Researcher: A phenylalanine stands out on a strand near the N terminus of our target, large ribosomal subunit protein uL23 from Candidatus Azambacteria. The binder is a nanobody, numbered sequentially rather than by an antibody scheme.

Target: MRQYVFRVAPRANKIEIARAVENLYGVTVIRVGTVRVPGKVRRRGRYAGFRPGYKKAIVTLKEGESIELMPK

Starting nanobody: QVQLQESGGGLVQAGGSLRLSCTASGRTSSINQMGWFRQAPGKEREFVATVIYILESTDYADSVKGRFTISRDNAKNTVYLQMNSLKPEDTAVYYCAAPRKAVRRRSDGFDYWGQGTQVTVSS

Backbone model:
Amino acid sequence: MRQYVFRVAPRANKIEIARAVENLYGVTVIRVGTVRVPGKVRRRGRYAGFRPGYKKAIVTLKEGESIELMPK
Amino acid sequence: QVQLQESGGGLVQAGGSLRLSCTASGRTSSINQMGWFRQAPGKEREFVATVIYILESTDYADSVKGRFTISRDNAKNTVYLQMNSLKPEDTAVYYCAAPRKAVRRRSDGFDYWGQGTQVTVSS
């Protein structure tokens, strides 16, 4: 079974993510896992910036299905 | 219900640039996707670009790839279409649209539509 990683909105839940992937790519999602990546403070000289956190989704598709990744 | 309002259309010379805006108001928390469509006189409405909020991903019609960029300002409930290297063939009424609930593929119907903004590209 193929797995794909998406960067998703921080408030997205697994049901919303599965539905979005199925509707967008015409595939069947069997499982969604999520990983929250915390934000970081980044420094450039005497100035500090903030990189906001984000969420990754690991989406597992039904056997025999795939998402075509196209050059951008 | 959701209301969509386009702005930024106008007359521009070929090779020029224009930025369209679409602002959503009303029950915007249920909107998870925005798209741009266009319709030239005597032609069917065609897909231009979409941004999918939950997947943080975009898609484009082949005819505009590399020239148009869709982007989103989450804080303002606003989606933009930056149009560069414009051609006379890009002349059309441009519509923003959103699905009611679920994310839609670009071939599916969208539910909410703006009134449209005219873009005219002269040679």
């Amino acid at each position: 079974m193929r797995q794909y990683v998406f960067r998703v909105a921080p408030r997205a839940n697994k049901i919303e993510i599965a539905r979005a992937v199925e509707n967008l790519y015409g595939v069947t999602v069997i499982r969604v896992g999520t990983v929250r990546v915390p934000g970081k403070v980044r420094r450039r000289g005497r100035y500090a910036g903030f990189r906001p956190g984000y969420k990754k989704a690991i989406v597992t598709l039904k056997e025999g299905e795939s998402i075509e990744l196209m050059p951008k | 219900q959701v209301q969509l309002q386009e702005s930024g259309g106008g007359l521009v010379q070929a090779g020029g640039s224009l930025r369209l805006s679409c602002t959503a108001s009303g029950r915007t928390s249920s909107i998870n996707q925005m798209g741009w469509f266009r319709q030239a006189p005597g032609k069917e409405r065609e897909f231009v670009a979409t941004v999918i909020y939950i997947l943080e991903s975009t898609d484009y019609a082949d005819s505009v790839k590399g020239r148009f960029t869709i982007s989103r300002d989450n804080a303002k409930n606003t989606v933009y279409l930056q149009m560069n290297s414009l051609k006379p063939e890009d002349t059309a009424v441009y519509y923003c649209a959103a699905p009611r609930k679920a994310v839609r593929r670009r071939s599916d119907g969208f539910d909410y539509w703006g009134q449209g903004t005219q873009v005219t590209v002269s040679s």

Modeller: The structures and binding effects we discuss are all predictions, not experimental findings. The starting nanobody has no reliable placement on the target.

Researcher: Evaluate how A102L+V103F, in CDR3, affects this binder compared with that baseline.

Modeller: Neither original residue has contacts we can assign. The variant probably binds about as well as the start, which stays the baseline. Its placement is still uncertain, so these larger hydrophobic side chains seem insufficient to anchor it.

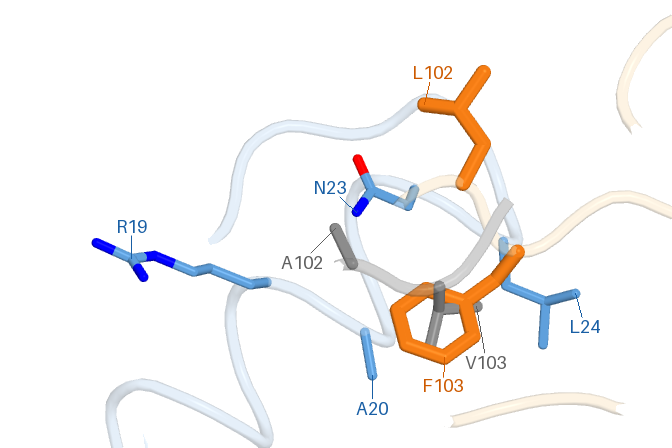
A102L+V103F is shown with old side chains in gray, new ones in orange, and target R19, A20, N23 and L24 in blue. Only one of the repeated predictions is pictured each time, with dashes for its possible hydrogen bonds; some don't hold up in repeat predictions, and the text doesn't count them.

Researcher: If we make E56V+A102Q, in CDR2 and CDR3 respectively, do we lose affinity?

Modeller: Again, the old residues have no defined partners. We gain predicted affinity, and this becomes the baseline. A pose emerges with binder V56 against target R7, V8 and A9. Binder Q102 rests on target helix residues A20 and N23 and hydrogen-bonds to the A20 backbone. Valine's preference for extended backbone may suit the target strand, while glutamine adds polar reach, but either could account for the gain.

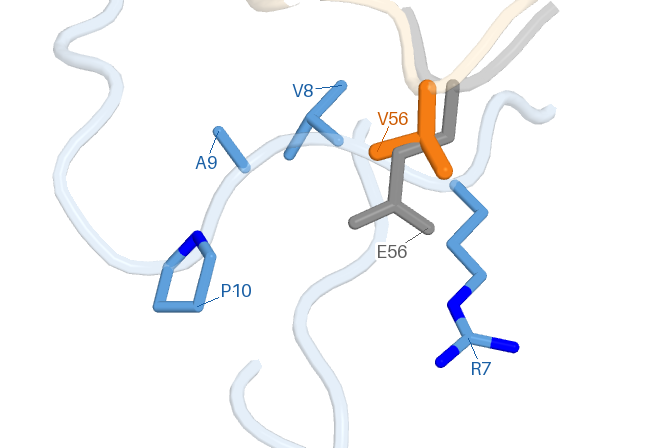
E56V is shown beside target R7, V8, A9 and P10.

Researcher: How would you characterise the impact of L55E+R104N on the bound state?

Modeller: L55, in CDR2, nestles against target F6, A20 and V21, while R104, in CDR3, grazes target L24 and Y25. The modelled bound state is greatly destabilised. No dependable pose remains, plausibly because burying a carboxylate among nonpolar residues is costly, though R104N may contribute.

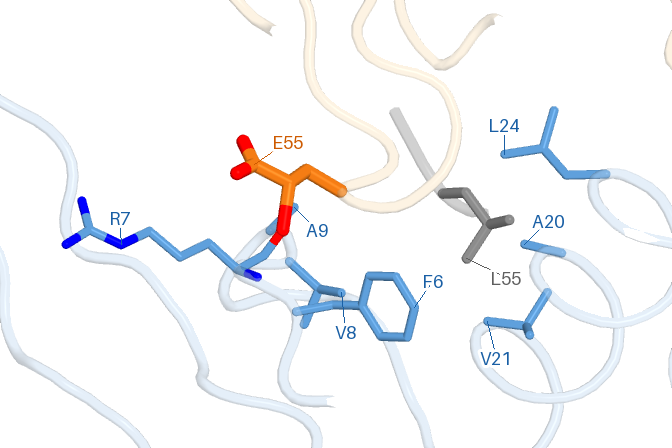
L55E is shown with target residues including F6, A20, V21 and L24.

Researcher: Does the Y53S+L55D variant outperform the baseline at binding?

Modeller: In CDR2, Y53 only brushes target A9, while L55 occupies that nonpolar patch between strand and helix. The variant is predicted to underperform by a wide margin and cannot be placed reliably. Aspartate brings charge and less hydrophobic surface, a likely penalty, although the tyrosine ring is lost too.

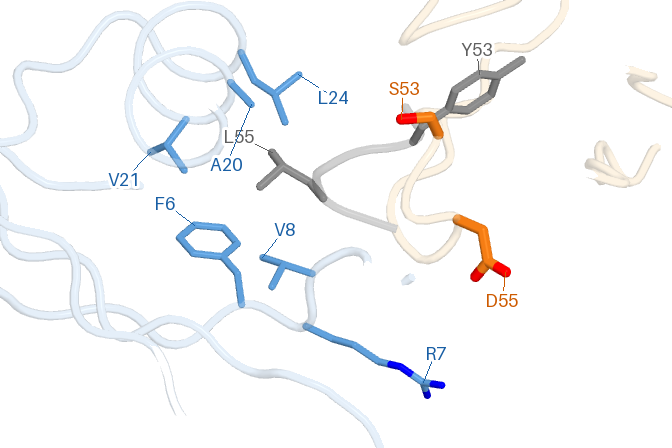
Y53S+L55D is laid onto the earlier design's pose, near target F6, A20 and V21.

Researcher: Is binding to the target worse or better with L55W+Q102W?

Modeller: Binder L55 meets target F6, A20 and V21, and Q102 supplies the hydrogen bond to A20. Predicted binding is worse, with no clear pose. Tryptophan may be too bulky at either position, and it removes the glutamine amide at 102.

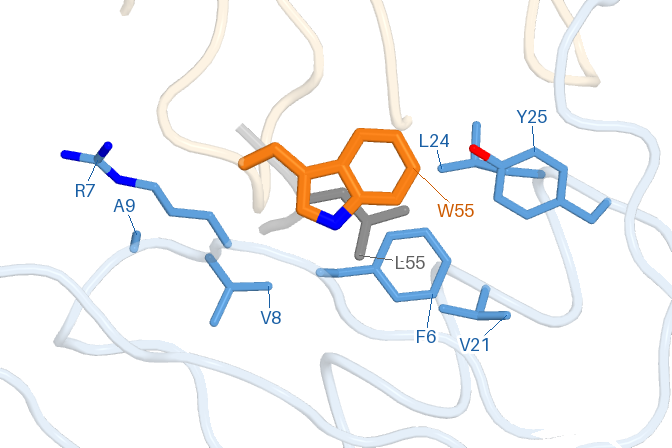
L55W is shown among target F6, V8, V21, L24 and Y25.

Researcher: Evaluate how L55E+T58E compares with the baseline.

Modeller: L55 sits in the nonpolar patch, whereas T58, also in CDR2, has no lasting target contact. The variant probably underperforms severely, and its pose is unresolved. L55E now fares poorly with two different partners, which points to the replacement of leucine by a charged residue.

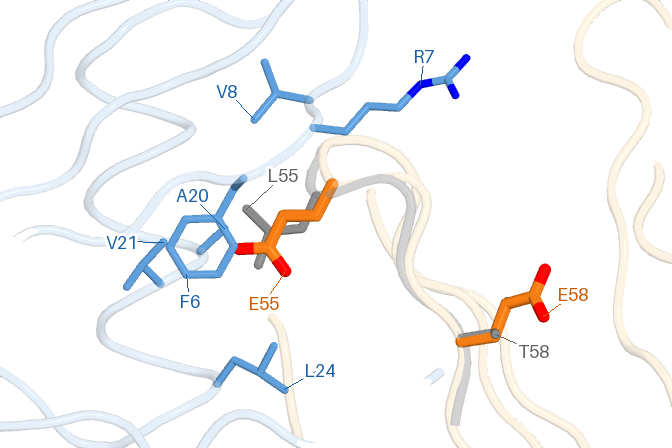
L55E+T58E is laid onto the earlier design's pose, near target F6, A20 and V21.

Researcher: If we make S57Y+V103R, do we lose affinity?

Modeller: Neither S57 in CDR2 nor V103 in CDR3 consistently touches the target. Predicted affinity rises, and both substitutions join the baseline. Y57 now lies against target L24, R103 finds no steady partner, and binder L55 loses contact with target F6. The aromatic ring may help by covering the leucine, but this trial does not isolate it.

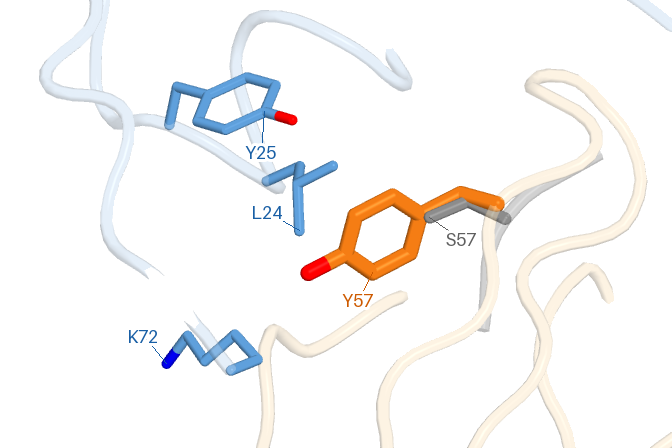
S57Y is shown beside target L24, Y25 and K72.

Researcher: What impact does P99G+G109E have on the bound state?

Modeller: Both are CDR3 positions without persistent target contacts. The bound state is predicted to be strongly destabilised. The new residues make no steady contacts either, but binder Q102 loses its hydrogen bond to target A20, while L55 regains target F6. The cause may be indirect, since removing a proline and moving glycine's flexibility elsewhere could reshape the loop.

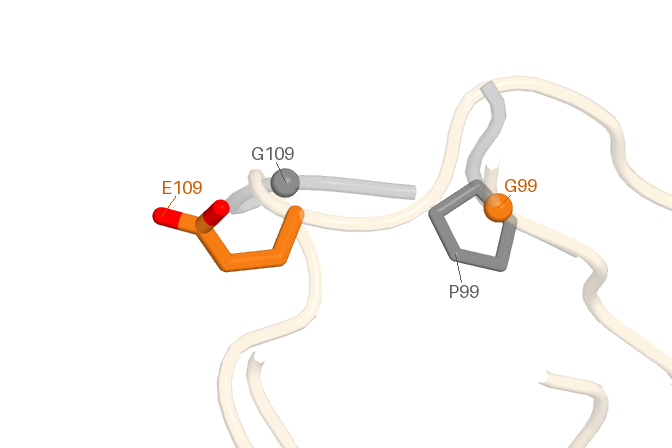
P99G+G109E is shown with the old binder laid onto the new pose and no target residue close enough to draw.

Researcher: Does Y57L+K101I outperform the baseline?

Modeller: Y57 covers target L24, and K101 in CDR3 has no regular partner. The variant is expected to underperform. L57 contacts target F6 instead, I101 just reaches target N23, and binder L55 loses target L24. Leucine may be a poor substitute for the broad ring beside the helix.

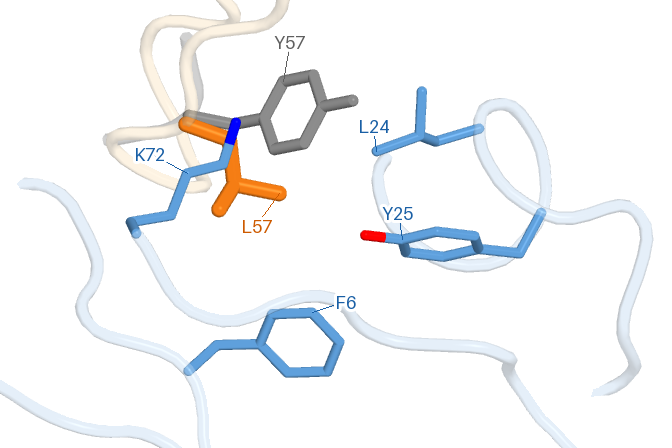
Y57L is shown with target F6, L24, Y25 and K72.

Researcher: Is binding worse or better with Y53L+Y57L?

Modeller: Y53 skims target A9, and Y57 leans on target L24. Computed binding is much worse. L53 keeps the faint A9 contact, but L57 only grazes L24 and Y25, and binder L55 again loses L24. Both trials with Y57L suggest that the ring matters, though the contacts do not clearly explain the larger drop here.

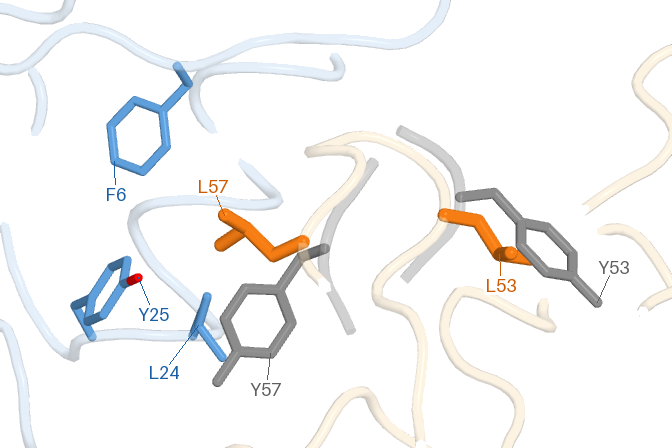
Y53L+Y57L is shown near target F6, L24 and Y25.

Researcher: Evaluate L55S+D59H against the baseline.

Modeller: L55 currently touches target A20, V21 and L24, and D59 in CDR2 brushes target K72. The variant probably binds far less well, and no trustworthy pose survives. Serine is small and polar, so it may leave the patch unfilled even without introducing a charge. An effect of D59H cannot be excluded.

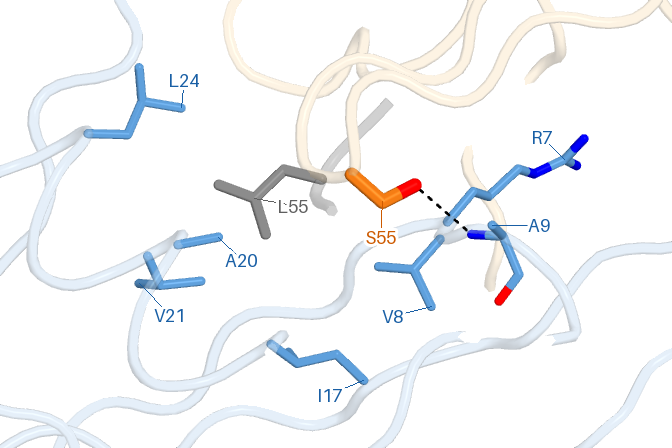
L55S is shown among target V8, I17, A20, V21 and L24.

Researcher: If we make Y57R+D59E, do we lose affinity?

Modeller: These replace the ring on target L24 and the light contact with target K72. Yes, predicted affinity falls sharply. The binder shifts, bringing R57 and L55 against target F6 and E59 against target M70, while Q102 loses its hydrogen bond to the helix. A flexible, charged arginine may be unable to hold tyrosine's place on L24.

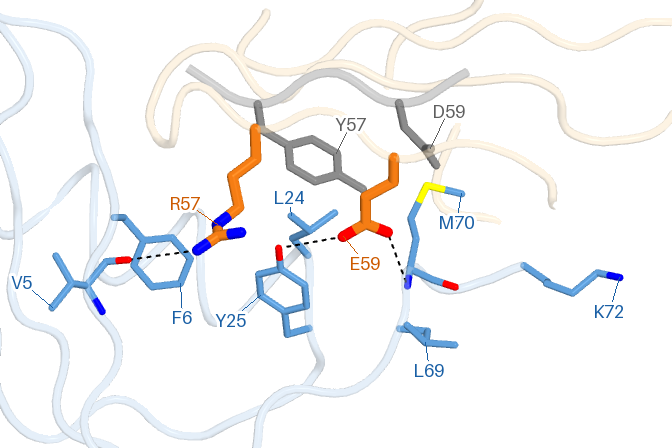
Y57R+D59E is shown with target F6, L24, Y25, M70 and K72.

Researcher: How would you characterise the impact of I52L+R104P on the bound state?

Modeller: I52 in CDR2 and R104 in CDR3 both rest on target L24 in this baseline. The modelled bound state is stabilised, and both substitutions carry forward. L52 keeps that contact, while P104 only skims target N23 and L24. Two backbone-to-backbone hydrogen bonds appear, joining binder V56 to target R7 and binder R105 to target L24. Binder L55 trades target L24 for F6, and I54 loses target A12. Proline may restrain CDR3 in a useful shape, or leucine may let CDR2 settle differently.

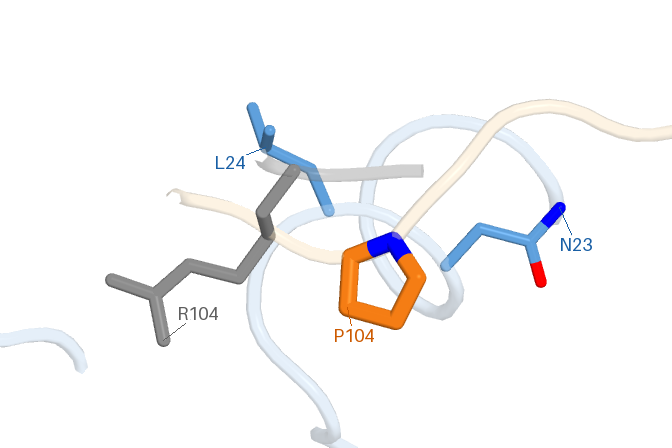
R104P is shown beside target N23 and L24.

Researcher: Does the V56P+P104I variant outperform this baseline?

Modeller: V56 lies along target R7 and V8, hydrogen-bonded to the R7 backbone, and P104 lightly touches the helix. The variant is predicted to underperform greatly. The pose moves, with P56 scarcely reaching R7. Although I104 settles on target N23 and L24 and I54 regains target A12, binder Q102 and R105 lose their hydrogen bonds, and R105 no longer rests on L24. Proline lacks a backbone NH and probably disrupts pairing with the strand, while isoleucine may loosen CDR3.

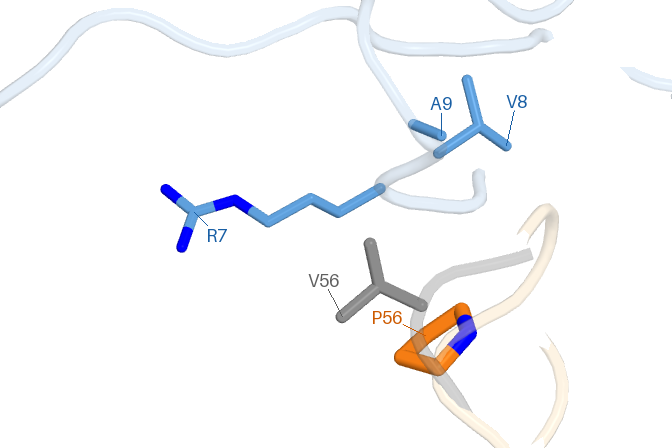
V56P is shown beside target R7, V8 and A9.

Researcher: Is binding worse or better with L52M+L55I?

Modeller: L52 contacts target L24, and L55 contacts target F6, A20 and V21. Predicted binding is far worse. Both new residues keep those partners, yet binder R105 loses its backbone hydrogen bond and its packing against target L24 and Y25. The local contacts do not explain this. Perhaps altered side-chain shapes in CDR2 affect how CDR3 meets the helix.

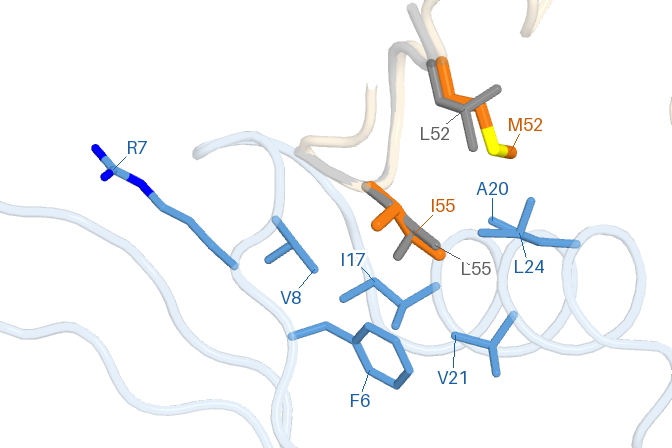
L52M+L55I is shown with target F6, I17, A20, V21 and L24.

Researcher: Evaluate how L55N+D59I affects the binder relative to the baseline.

Modeller: L55 fills the same patch, and D59 now has no stable target contact. The variant probably underperforms by a long way and has no credible pose. Asparagine is close to leucine in size, so its polarity is a likely problem, though D59I accompanies it.

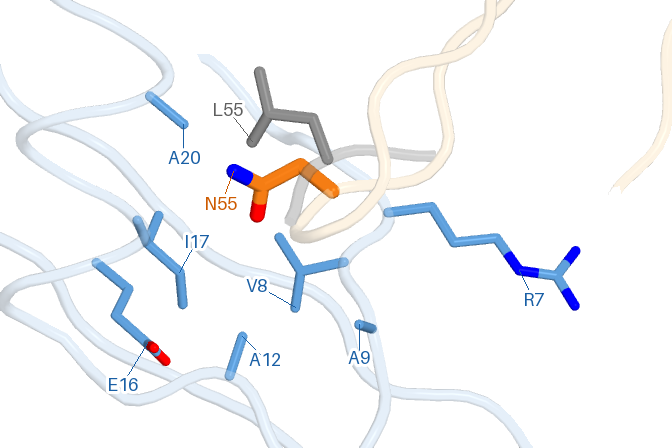
L55N is laid onto the earlier design's pose, near target V8, A9, I17 and A20.

Researcher: Which design is best overall?

Modeller: The one carrying I52L+E56V+S57Y+A102Q+V103R+R104P. It is predicted to bind far better than the start, with a confidently modelled interface.

Final nanobody: QVQLQESGGGLVQAGGSLRLSCTASGRTSSINQMGWFRQAPGKEREFVATVLYILVYTDYADSVKGRFTISRDNAKNTVYLQMNSLKPEDTAVYYCAAPRKQRPRRSDGFDYWGQGTQVTVSS

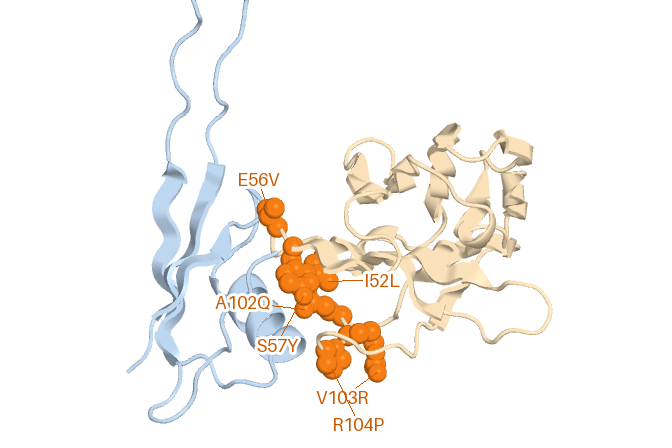
The whole final complex is shown with the target pale blue, the binder pale orange, and side chains that differ from the start as orange spheres.

Researcher: What does this target want from a binder?

Modeller: The predictions favor backbone pairing alongside closely fitted hydrophobic contacts. In CDR2, I54 and V56 form backbone hydrogen bonds with target A9 and R7, and I54 also lies against target E16, I17 and A20. Leucine is preferred at binder position 55, between target F6, A20 and V21. An aliphatic side chain at 52 and a tyrosine at 57 cover target L24.

In CDR3, they favor glutamine at 102 to reach the target A20 backbone, and a loop shape, here with proline at 104, that lets R105 bond to the target L24 backbone and rest on L24 and Y25.

They argue against charged, polar or oversized residues at 55, proline at 56, leucine or arginine at 57, and changing P99 and G109 together. Even the conservative L52M+L55I is disfavored. Since every trial pairs two substitutions, each single-position preference remains an inference.